A single tyrosine stands out on the target surface treated here: it sits on a long N-terminal helix whose exposed face is otherwise mostly aliphatic and lysine side chains, and it offers both an aromatic ring and a polar hydroxyl. The target was a 4'-phosphopantetheinyl transferase family protein from Cytobacillus praedii, and the binder was a 66-residue minibinder. The structures were models, and each outcome below reflects a computed score for the interface, not an affinity measured in the laboratory.

Target sequence: MMIERYKRSIISKLFVKIILEKYYKMNTKEINIVRDQYGKPFLTKQNMELNLYFNISHSGEWVVCAFSDCEIGIDIEKIDTYSPKIAKRFFSHNEYNTFLEKSGRERDRCFFDIWTLKESYVKALGKGLSVPFRSFSFSFNDNTITLRSDIEKSHWFFKQYEITSDYCLSLCARANDFPLNLKKIALSE

Starting binder, the first baseline: MPWLQIRLFEDDEGLFLRIKIYNEDDPDDYEEYEIQLTEEEIKELGESALDDWDNPVMQKILKAIR

Structure prediction before any mutation:
């Protein structure tokens, strides 16, 4: 069906432009989206990079977008079927052990919690798939998310948001300044 | 509750894009826009590049919500 083929693309483009126009009060005719050497989009005005970062993700019924004055990455995943071999291949030893200690729905959520954290981090770094997922490790203590990395020495901040119980949503940012209300759109209906 | 809803749908009257923009503090305080699009316009917009800010269909939509 024509609508379903293009729905995600149309809504994603509109999401970004409407936020820029209505929330940030920008004249988007003067704003361009350009992709860097890794394919990550960024904003320019008169061929100069803006100090406004954004990142966008979609899964299932949702499109989510984050805007910030610092480097940011966002990832959303619907909790659905997955291959446990992906966890074995891409999780650190500690992450994989944490995943194995859980079962049923808790294990499924654990997989996507870790996966969305890893994706949000890589997207915030902006180096595409060149960062090995096993070279960094997340741990969870009393609602605190901690990153250990063999490669990156900079401090990064993480937060997870709940849209519904069927989704995992992770945000990574250079500064510990997370919005209370994340910009999101339902694709359903 | 999202402050922005965008829905693309079809009914007996045709193809429509509905946009709701909410006040974050009051879910009953929102602006609503409905733009009728043709199949050709949906295809043109759906196939356009992310950086095609001058796309005439995109400009039609943005003009309607300004």
């Amino acid at each position: 069906m024509m609508i379903e083929r293009y729905k995600r693309s149309i809504i994603s483009k509109l999401f970004v432009k409407i936020i820029l126009e209505k929330y940030y009060k920008m004249n988007t005719k003067e704003i361009n989206i350009v992709r860097d050497q890794y394919g990550k989009p960024f904003l320019t005005k008169q061929n100069m990079e803006l100090n406004l970062y954004f990142n966008i993700s979609h899964s299932g019924e949702w499109v989510v977008c984050a805007f910030s004055d610092c480097e940011i990455g966002i990832d959303i995943e619907k909790i659905d079927t997955y291959s446990p071999k992906i966890a074995k291949r891409f999780f650190s030893h500690n992450e994989y052990n944490t995943f194995l200690e859980k079962s049923g729905r808790e294990r499924d959520r654990c997989f996507f919690d870790i996966w969305t954290l890893k994706e949000s981090y890589v997207k915030a770094l902006g180096k595409g798939l060149s960062v090995p997922f096993r070279s960094f490790s997340f741990s969870f203590n009393d609602n605190t998310i901690t990153l250990r990395s063999d490669i990156e020495k900079s401090h990064w901040f993480f937060k997870q948001y709940e849209i519904t119980s069927d989704y995992c949503l992770s945000l990574c940012a250079r500064a510990n300044d997370f919005p209370l209300n994340l910009k999101k759109i339902a694709l359903s209906e | 509750m999202p402050w922005l809803q965008i829905r693309l749908f079809e009914d007996d009257e045709g193809l429509f894009l509905r946009i709701k923009i909410y006040n974050e503090d009051d879910p009953d305080d929102y602006e609503e826009y409905e733009i009728q699009l043709t199949e050709e316009e949906i295809k043109e917009l759906g196939e356009s590049a992310l950086d095609d800010w001058d796309n005439p269909v995109m400009q039609k939509i943005l003009k309607a919500i300004r």

The tyrosine was target Y6. In the starting model, binder I42 and K43 packed against it, and E47 both packed on it and hydrogen-bonded to it. Binder strand residues L4, I6 and L17 covered the aliphatic helix face around target I11, L14, F15 and I18. Binder W53 reached target K17, T28 and I33, while charged pairs lay at the rim: binder R7 with target E189, E24 with K183, E31 with K22, and R66 with E21.

The first mutation, F to L at position 9 on the binder's first strand, gave a mutant that underperformed the baseline in silico. F9 had only grazed target I3, and L9 did the same. The listed contacts therefore did not explain the loss, and F9 stayed.

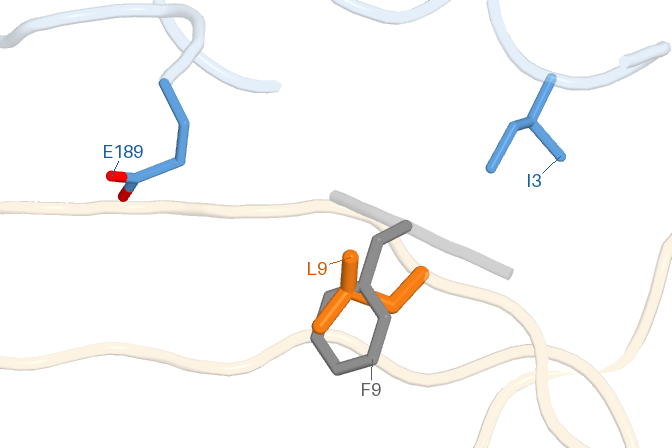
F to L at position 9, with the old side chain in gray, the new one in orange, and target residues I3 and E189 in blue. The close-ups each come from a single predicted structure, whose polar contacts are dashed; the text follows the consensus of the predictions, so the two can differ.

Next came E to N at position 24, L to M at position 50 and I to E at position 65, together; this mutant underperformed by a wide margin in silico. In the baseline, E24 paired with target K183, L50 packed on I33, and I65 packed on I18 while its backbone hydrogen-bonded to K22. The mutant's modelled pose was too uncertain to read new contacts. Placing a charged glutamate where isoleucine had met an aliphatic residue probably hurt, but the three effects could not be separated. The baseline was unchanged.

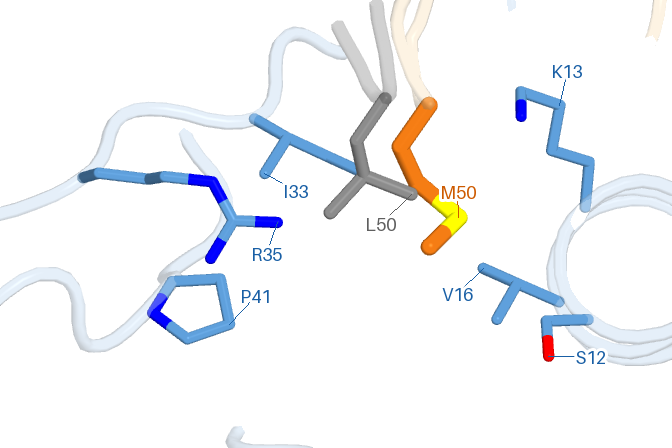
L to M at position 50, with target residues S12, K13, V16, I33, R35 and P41.

With L to H at position 45, K to R at position 60 and R to E at position 66, the next mutant was also far behind the baseline in silico. L45 had packed on target I10, K60 had no steady partner, and R66 had formed a salt bridge with E21. Again no reliable pose emerged. E66 would have set a negative charge near the negative E21, a plausible contributor, though the group hid each mutation's share. None was kept.

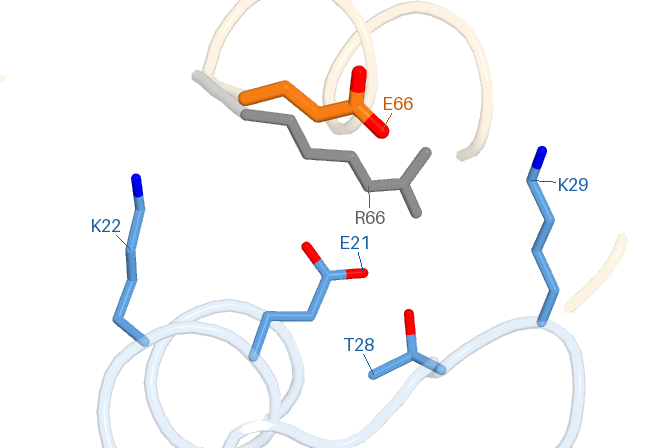
R to E at position 66, with target residues E21, K22, T28 and K29.

Three conservative swaps followed: L to I at position 15, I to V at position 42 and L to M at position 62. Their mutant outperformed the baseline in silico and replaced it. I15 still packed on target I3; V42 kept Y6 and I10 and added I3; M62 packed on K17 and I18, where L62 had made only slight contact with K17 and E21. Elsewhere, E39 gained packing on M2, while E31 lost its salt bridge with K22. The fuller nonpolar contact may have helped, but no single mutation could take the credit.

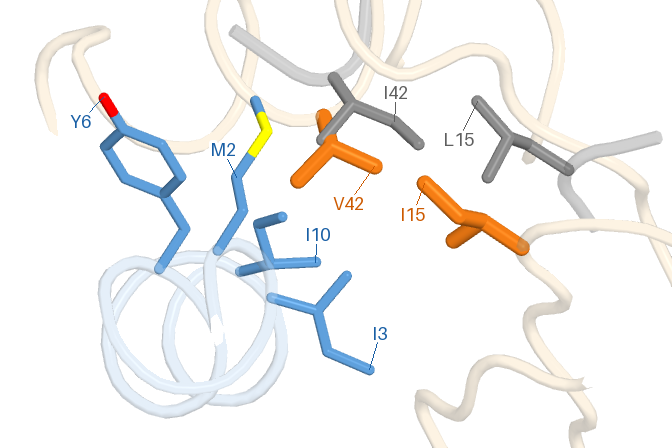
I to V at position 42 and L to I at position 15, with target residues M2, I3, Y6 and I10.

W to R at position 3, at the start of the first strand, was tested alone, and the mutant outperformed the baseline in silico. W3 had packed on target Y23 and K183, and R3 packed on the same pair. A cationic side chain can sit favorably against an aromatic ring, which may explain the gain at Y23, although K183 is itself positive. L8 lost its packing on I3 without cancelling the advantage. R3 was carried forward.

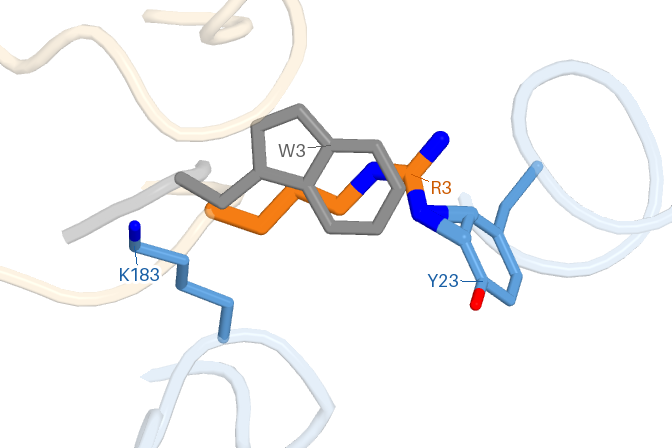
W to R at position 3, with target residues Y23 and K183.

On the second helix, M to L at position 58 produced a mutant level with the baseline in silico. M58 had packed on target K13, L14 and K17; L58 kept only K17. L45 gained packing on K13, while the backbone of G46 lost its hydrogen bond to that residue. One nonpolar side chain had replaced another, which may be why the balance barely moved. M58 remained.

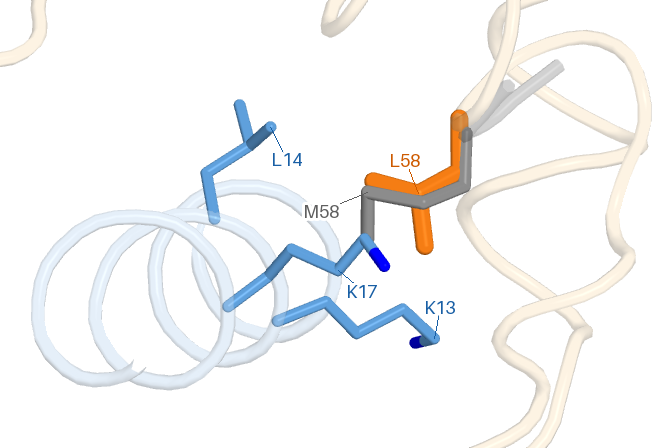
M to L at position 58, with target residues K13, L14 and K17.

Position 3 was then revisited with R to K, and this mutant neither outperformed nor underperformed the baseline in silico. K3 packed on target Y23 and K183 as R3 had, and its backbone gained a hydrogen bond to Y23. The retained positive charge probably made the two interchangeable here. R3 stayed in the baseline.

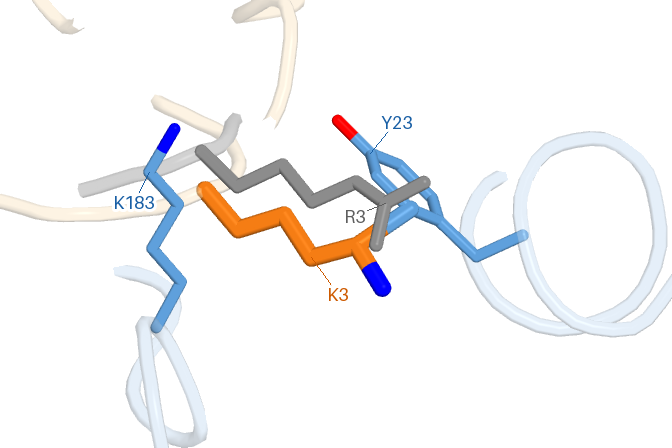
R to K at position 3, with target residues Y23 and K183.

L to F at position 45, D to G at position 51 and R to Q at position 66 were combined in a mutant that outperformed the baseline in silico. L45 had packed on target I10; F45 packed on I10, K13 and L14 and kept its backbone hydrogen bond to K13. G51 touched I33 more lightly than D51 had, and Q66 lost the backbone hydrogen bond to K22. Nearby, L50 gained V16 and P41, and W53 gained L20. The larger aromatic side chain at position 45 may have contributed, but the three mutations were not isolated. All became part of the baseline.

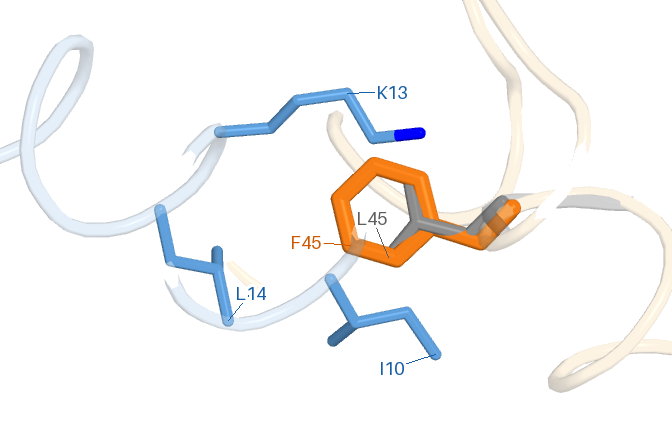
L to F at position 45, with target residues I10, K13 and L14.

The combination of P to F at position 2, S to D at position 48 and M to K at position 62 far underperformed the baseline in silico. P2 had only brushed target K183, S48 had hydrogen-bonded to K13 through backbone and side chain, and M62 had packed on K17 and I18. The mutant's pose could not be trusted. K62 would have brought positive charge toward K17, a likely penalty, but blame could not be assigned within the group. The baseline stood.

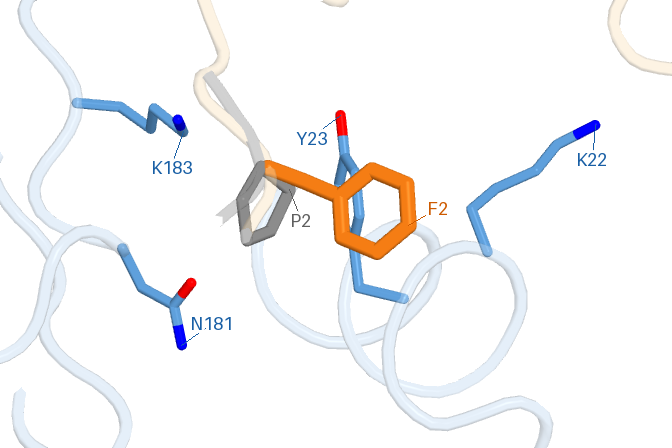
P to F at position 2, the mutant laid onto the baseline pose, with target residues K22, Y23, N181 and K183.

Position 18, on the second strand, had no steady target contact; R to M there left the mutant on a par with the baseline in silico. M18 found no steady partner either, consistent with a site of little direct importance to the interface. R18 was retained.

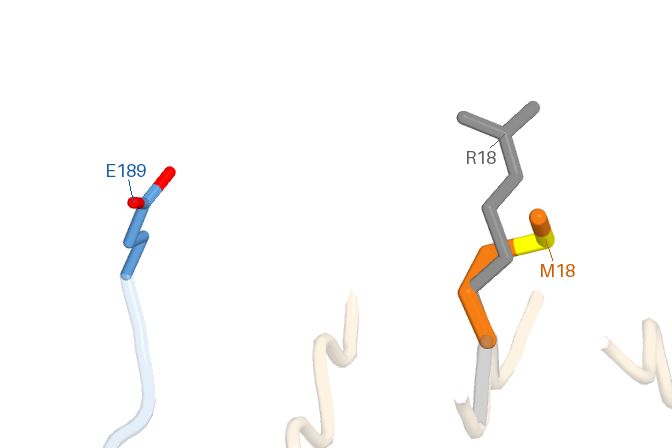
R to M at position 18, with target residue E189.

L to W at position 4, L to W at position 8 and L to I at position 17 went in together, and the mutant fell far short of the baseline in silico. W4 exchanged target F15 and I19 for K22 while keeping I18. W8 kept I3 and K7 and added I10, and I17 still packed on L14. However, R3 lost K183, I6 lost I11 and I19 lost I18. The bulky tryptophans may have disturbed the neighboring packing; their separate effects remained unknown. None was adopted.

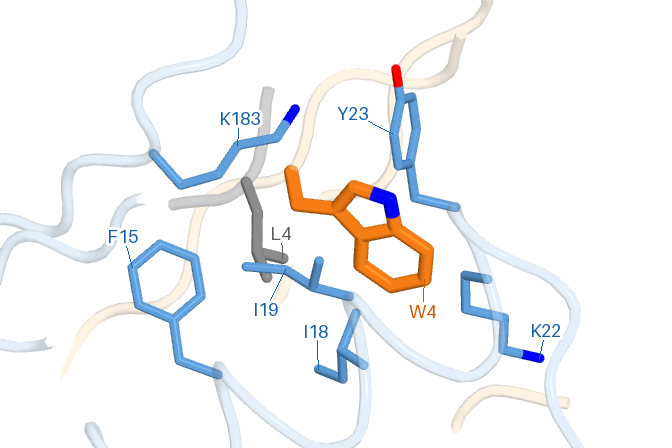
L to W at position 4, with target residues F15, I18, I19, K22, Y23 and K183.

At the distinctive tyrosine, E to V at position 47 was tried alone, and the mutant underperformed severely in silico. E47 had hydrogen-bonded to and packed on target Y6; V47 had no steady target contact, and the whole modelled pose shifted. I6 also lost F15, and L50 lost V16. Valine's side chain cannot form the hydrogen bond that glutamate made, a likely reason for the drop. E47 was kept.

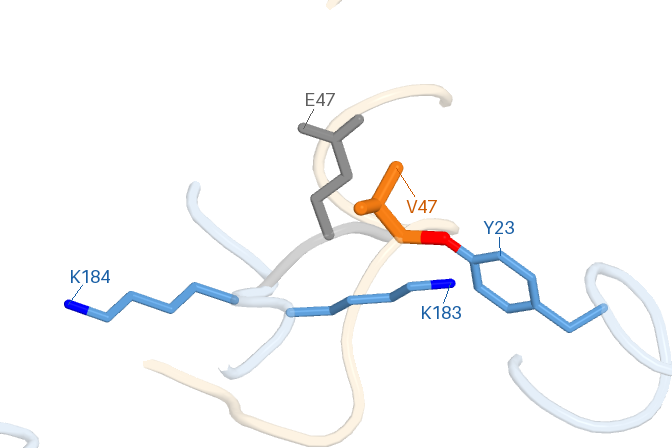
E to V at position 47, the old binder laid onto the new pose, with target residues Y23, K183 and K184.

Q to D at position 5, F to L at position 45 and L to F at position 50 gave a mutant that underperformed the baseline in silico. L45 retained target I10 but lost the packing on K13 and L14 that F45 had supplied. F50 gained S12 but gave up P41 and F54, and W53 lost L20. D5 made only a glancing contact with L187, in place of I185. Gains by M1 and the backbone of I6 did not compensate. The lost nonpolar contact may have mattered, without showing which mutation was responsible. The baseline held.

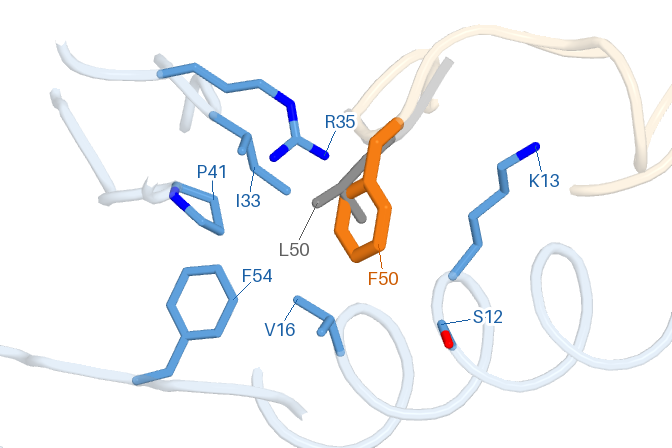
L to F at position 50, with target residues S12, K13, V16, I33, R35, P41 and F54.

A mutant with P to V at position 2, L to P at position 8 and V to L at position 42 also underperformed in silico. V2 packed on target Y23, P8 added I11 to I3 and K7, and L42 added M2 and I10 to I3 and Y6. Yet L4 lost I19, I15 lost I3, and L17 swapped L14 for I10. Proline within a strand can disrupt backbone pairing, a possible cause, though the result belonged to the group. No change was made to the baseline.

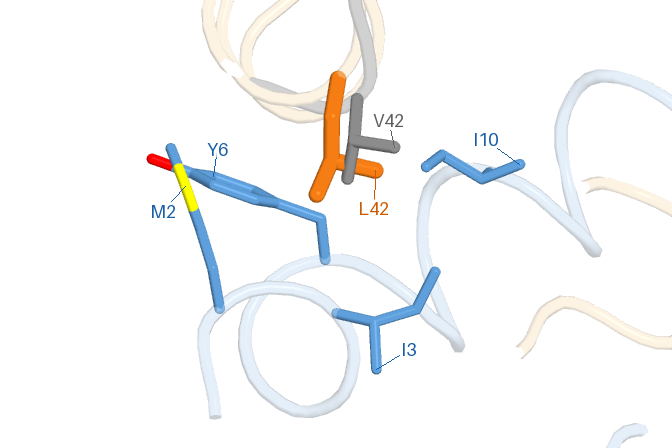
V to L at position 42, with target residues M2, I3, Y6 and I10.

L to W at position 4, I to W at position 6 and G to E at position 46 left their mutant far below the baseline in silico. L4 and I6 had covered target I11, L14, F15, I18 and I19, while the backbone of G46 had hydrogen-bonded to S9 and K13. No dependable new pose was obtained. Two large tryptophans may have been too bulky for this packed surface, but the contribution of E46 could not be excluded. The earlier residues remained.

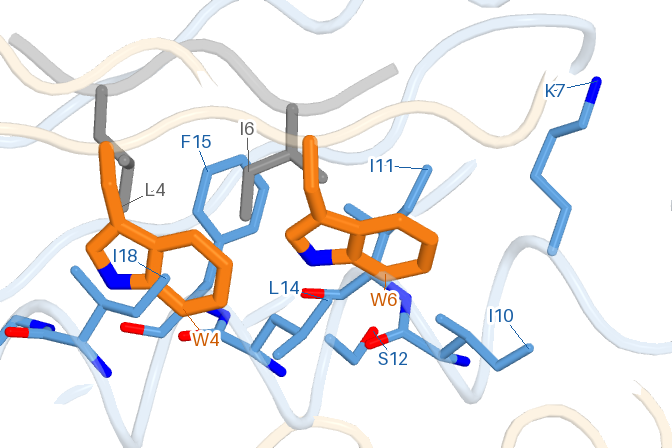
I to W at position 6 and L to W at position 4, the mutant laid onto the baseline pose, with target residues K7, I10, I11, S12, L14, F15, I18 and I19.

Finally, P to V at position 2, S to E at position 48 and G to W at position 51 were combined, and the mutant underperformed by a large margin in silico. V2 only skimmed target L182, K184 and A186. E48 kept the backbone hydrogen bond to K13 but not the side chain's. W51 packed on V16 and I33, whereas L50 lost V16, I33 and P41. Bulky W51 may have displaced L50, although the mutations were inseparable. The baseline again stayed in place.

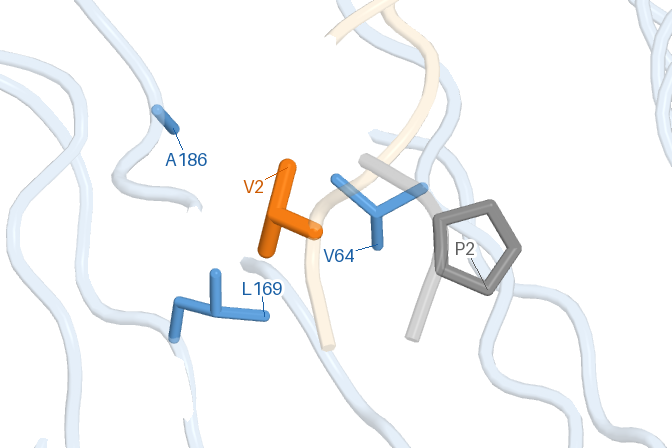
P to V at position 2, the old binder laid onto the new pose, with target residues V64, L169 and A186.

The best design was therefore the baseline carrying R3, I15, V42, F45, G51, M62 and Q66, which far outperformed the starting binder in silico.

Best binder sequence: MPRLQIRLFEDDEGIFLRIKIYNEDDPDDYEEYEIQLTEEEVKEFGESALGDWDNPVMQKIMKAIQ

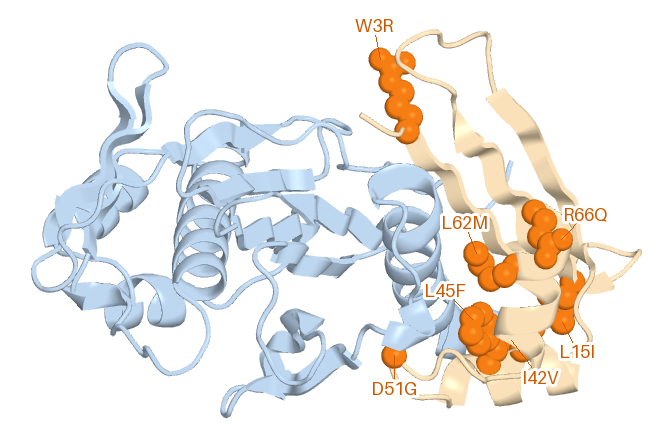
The whole complex, with the target in pale blue, the binder in pale orange, and side chains that differ from the start as orange spheres.

For this target, the predictions favored a nonpolar binder surface over the helix face formed by I3, I10, I11, L14, F15 and I18. L4, I6 and L17 supplied it from the strands, and V42, F45 and M62 from the helices. Fit appeared to matter as well as size: F45 accompanied a gain, but mutants with tryptophan at positions 4, 6, 8 or 51 all lost, always in combinations. The clearest polar requirement was E47, which met Y6 by both packing and hydrogen bonding; its replacement by valine alone was predicted to be very costly. At position 3, a positive side chain beside Y23 was favored over tryptophan, with arginine and lysine equivalent. L50 and W53 covered the region around V16, L20 and I33, and both tested replacements of L50 came in losing groups. S48 and G46 were best left unchanged near K13, though their mutations were never isolated. Position 58 tolerated methionine or leucine, and position 18 tolerated arginine or methionine. The predictions advised against charge within the nonpolar contacts at positions 62 and 65, with the caution that those mutations, too, were tested only alongside others.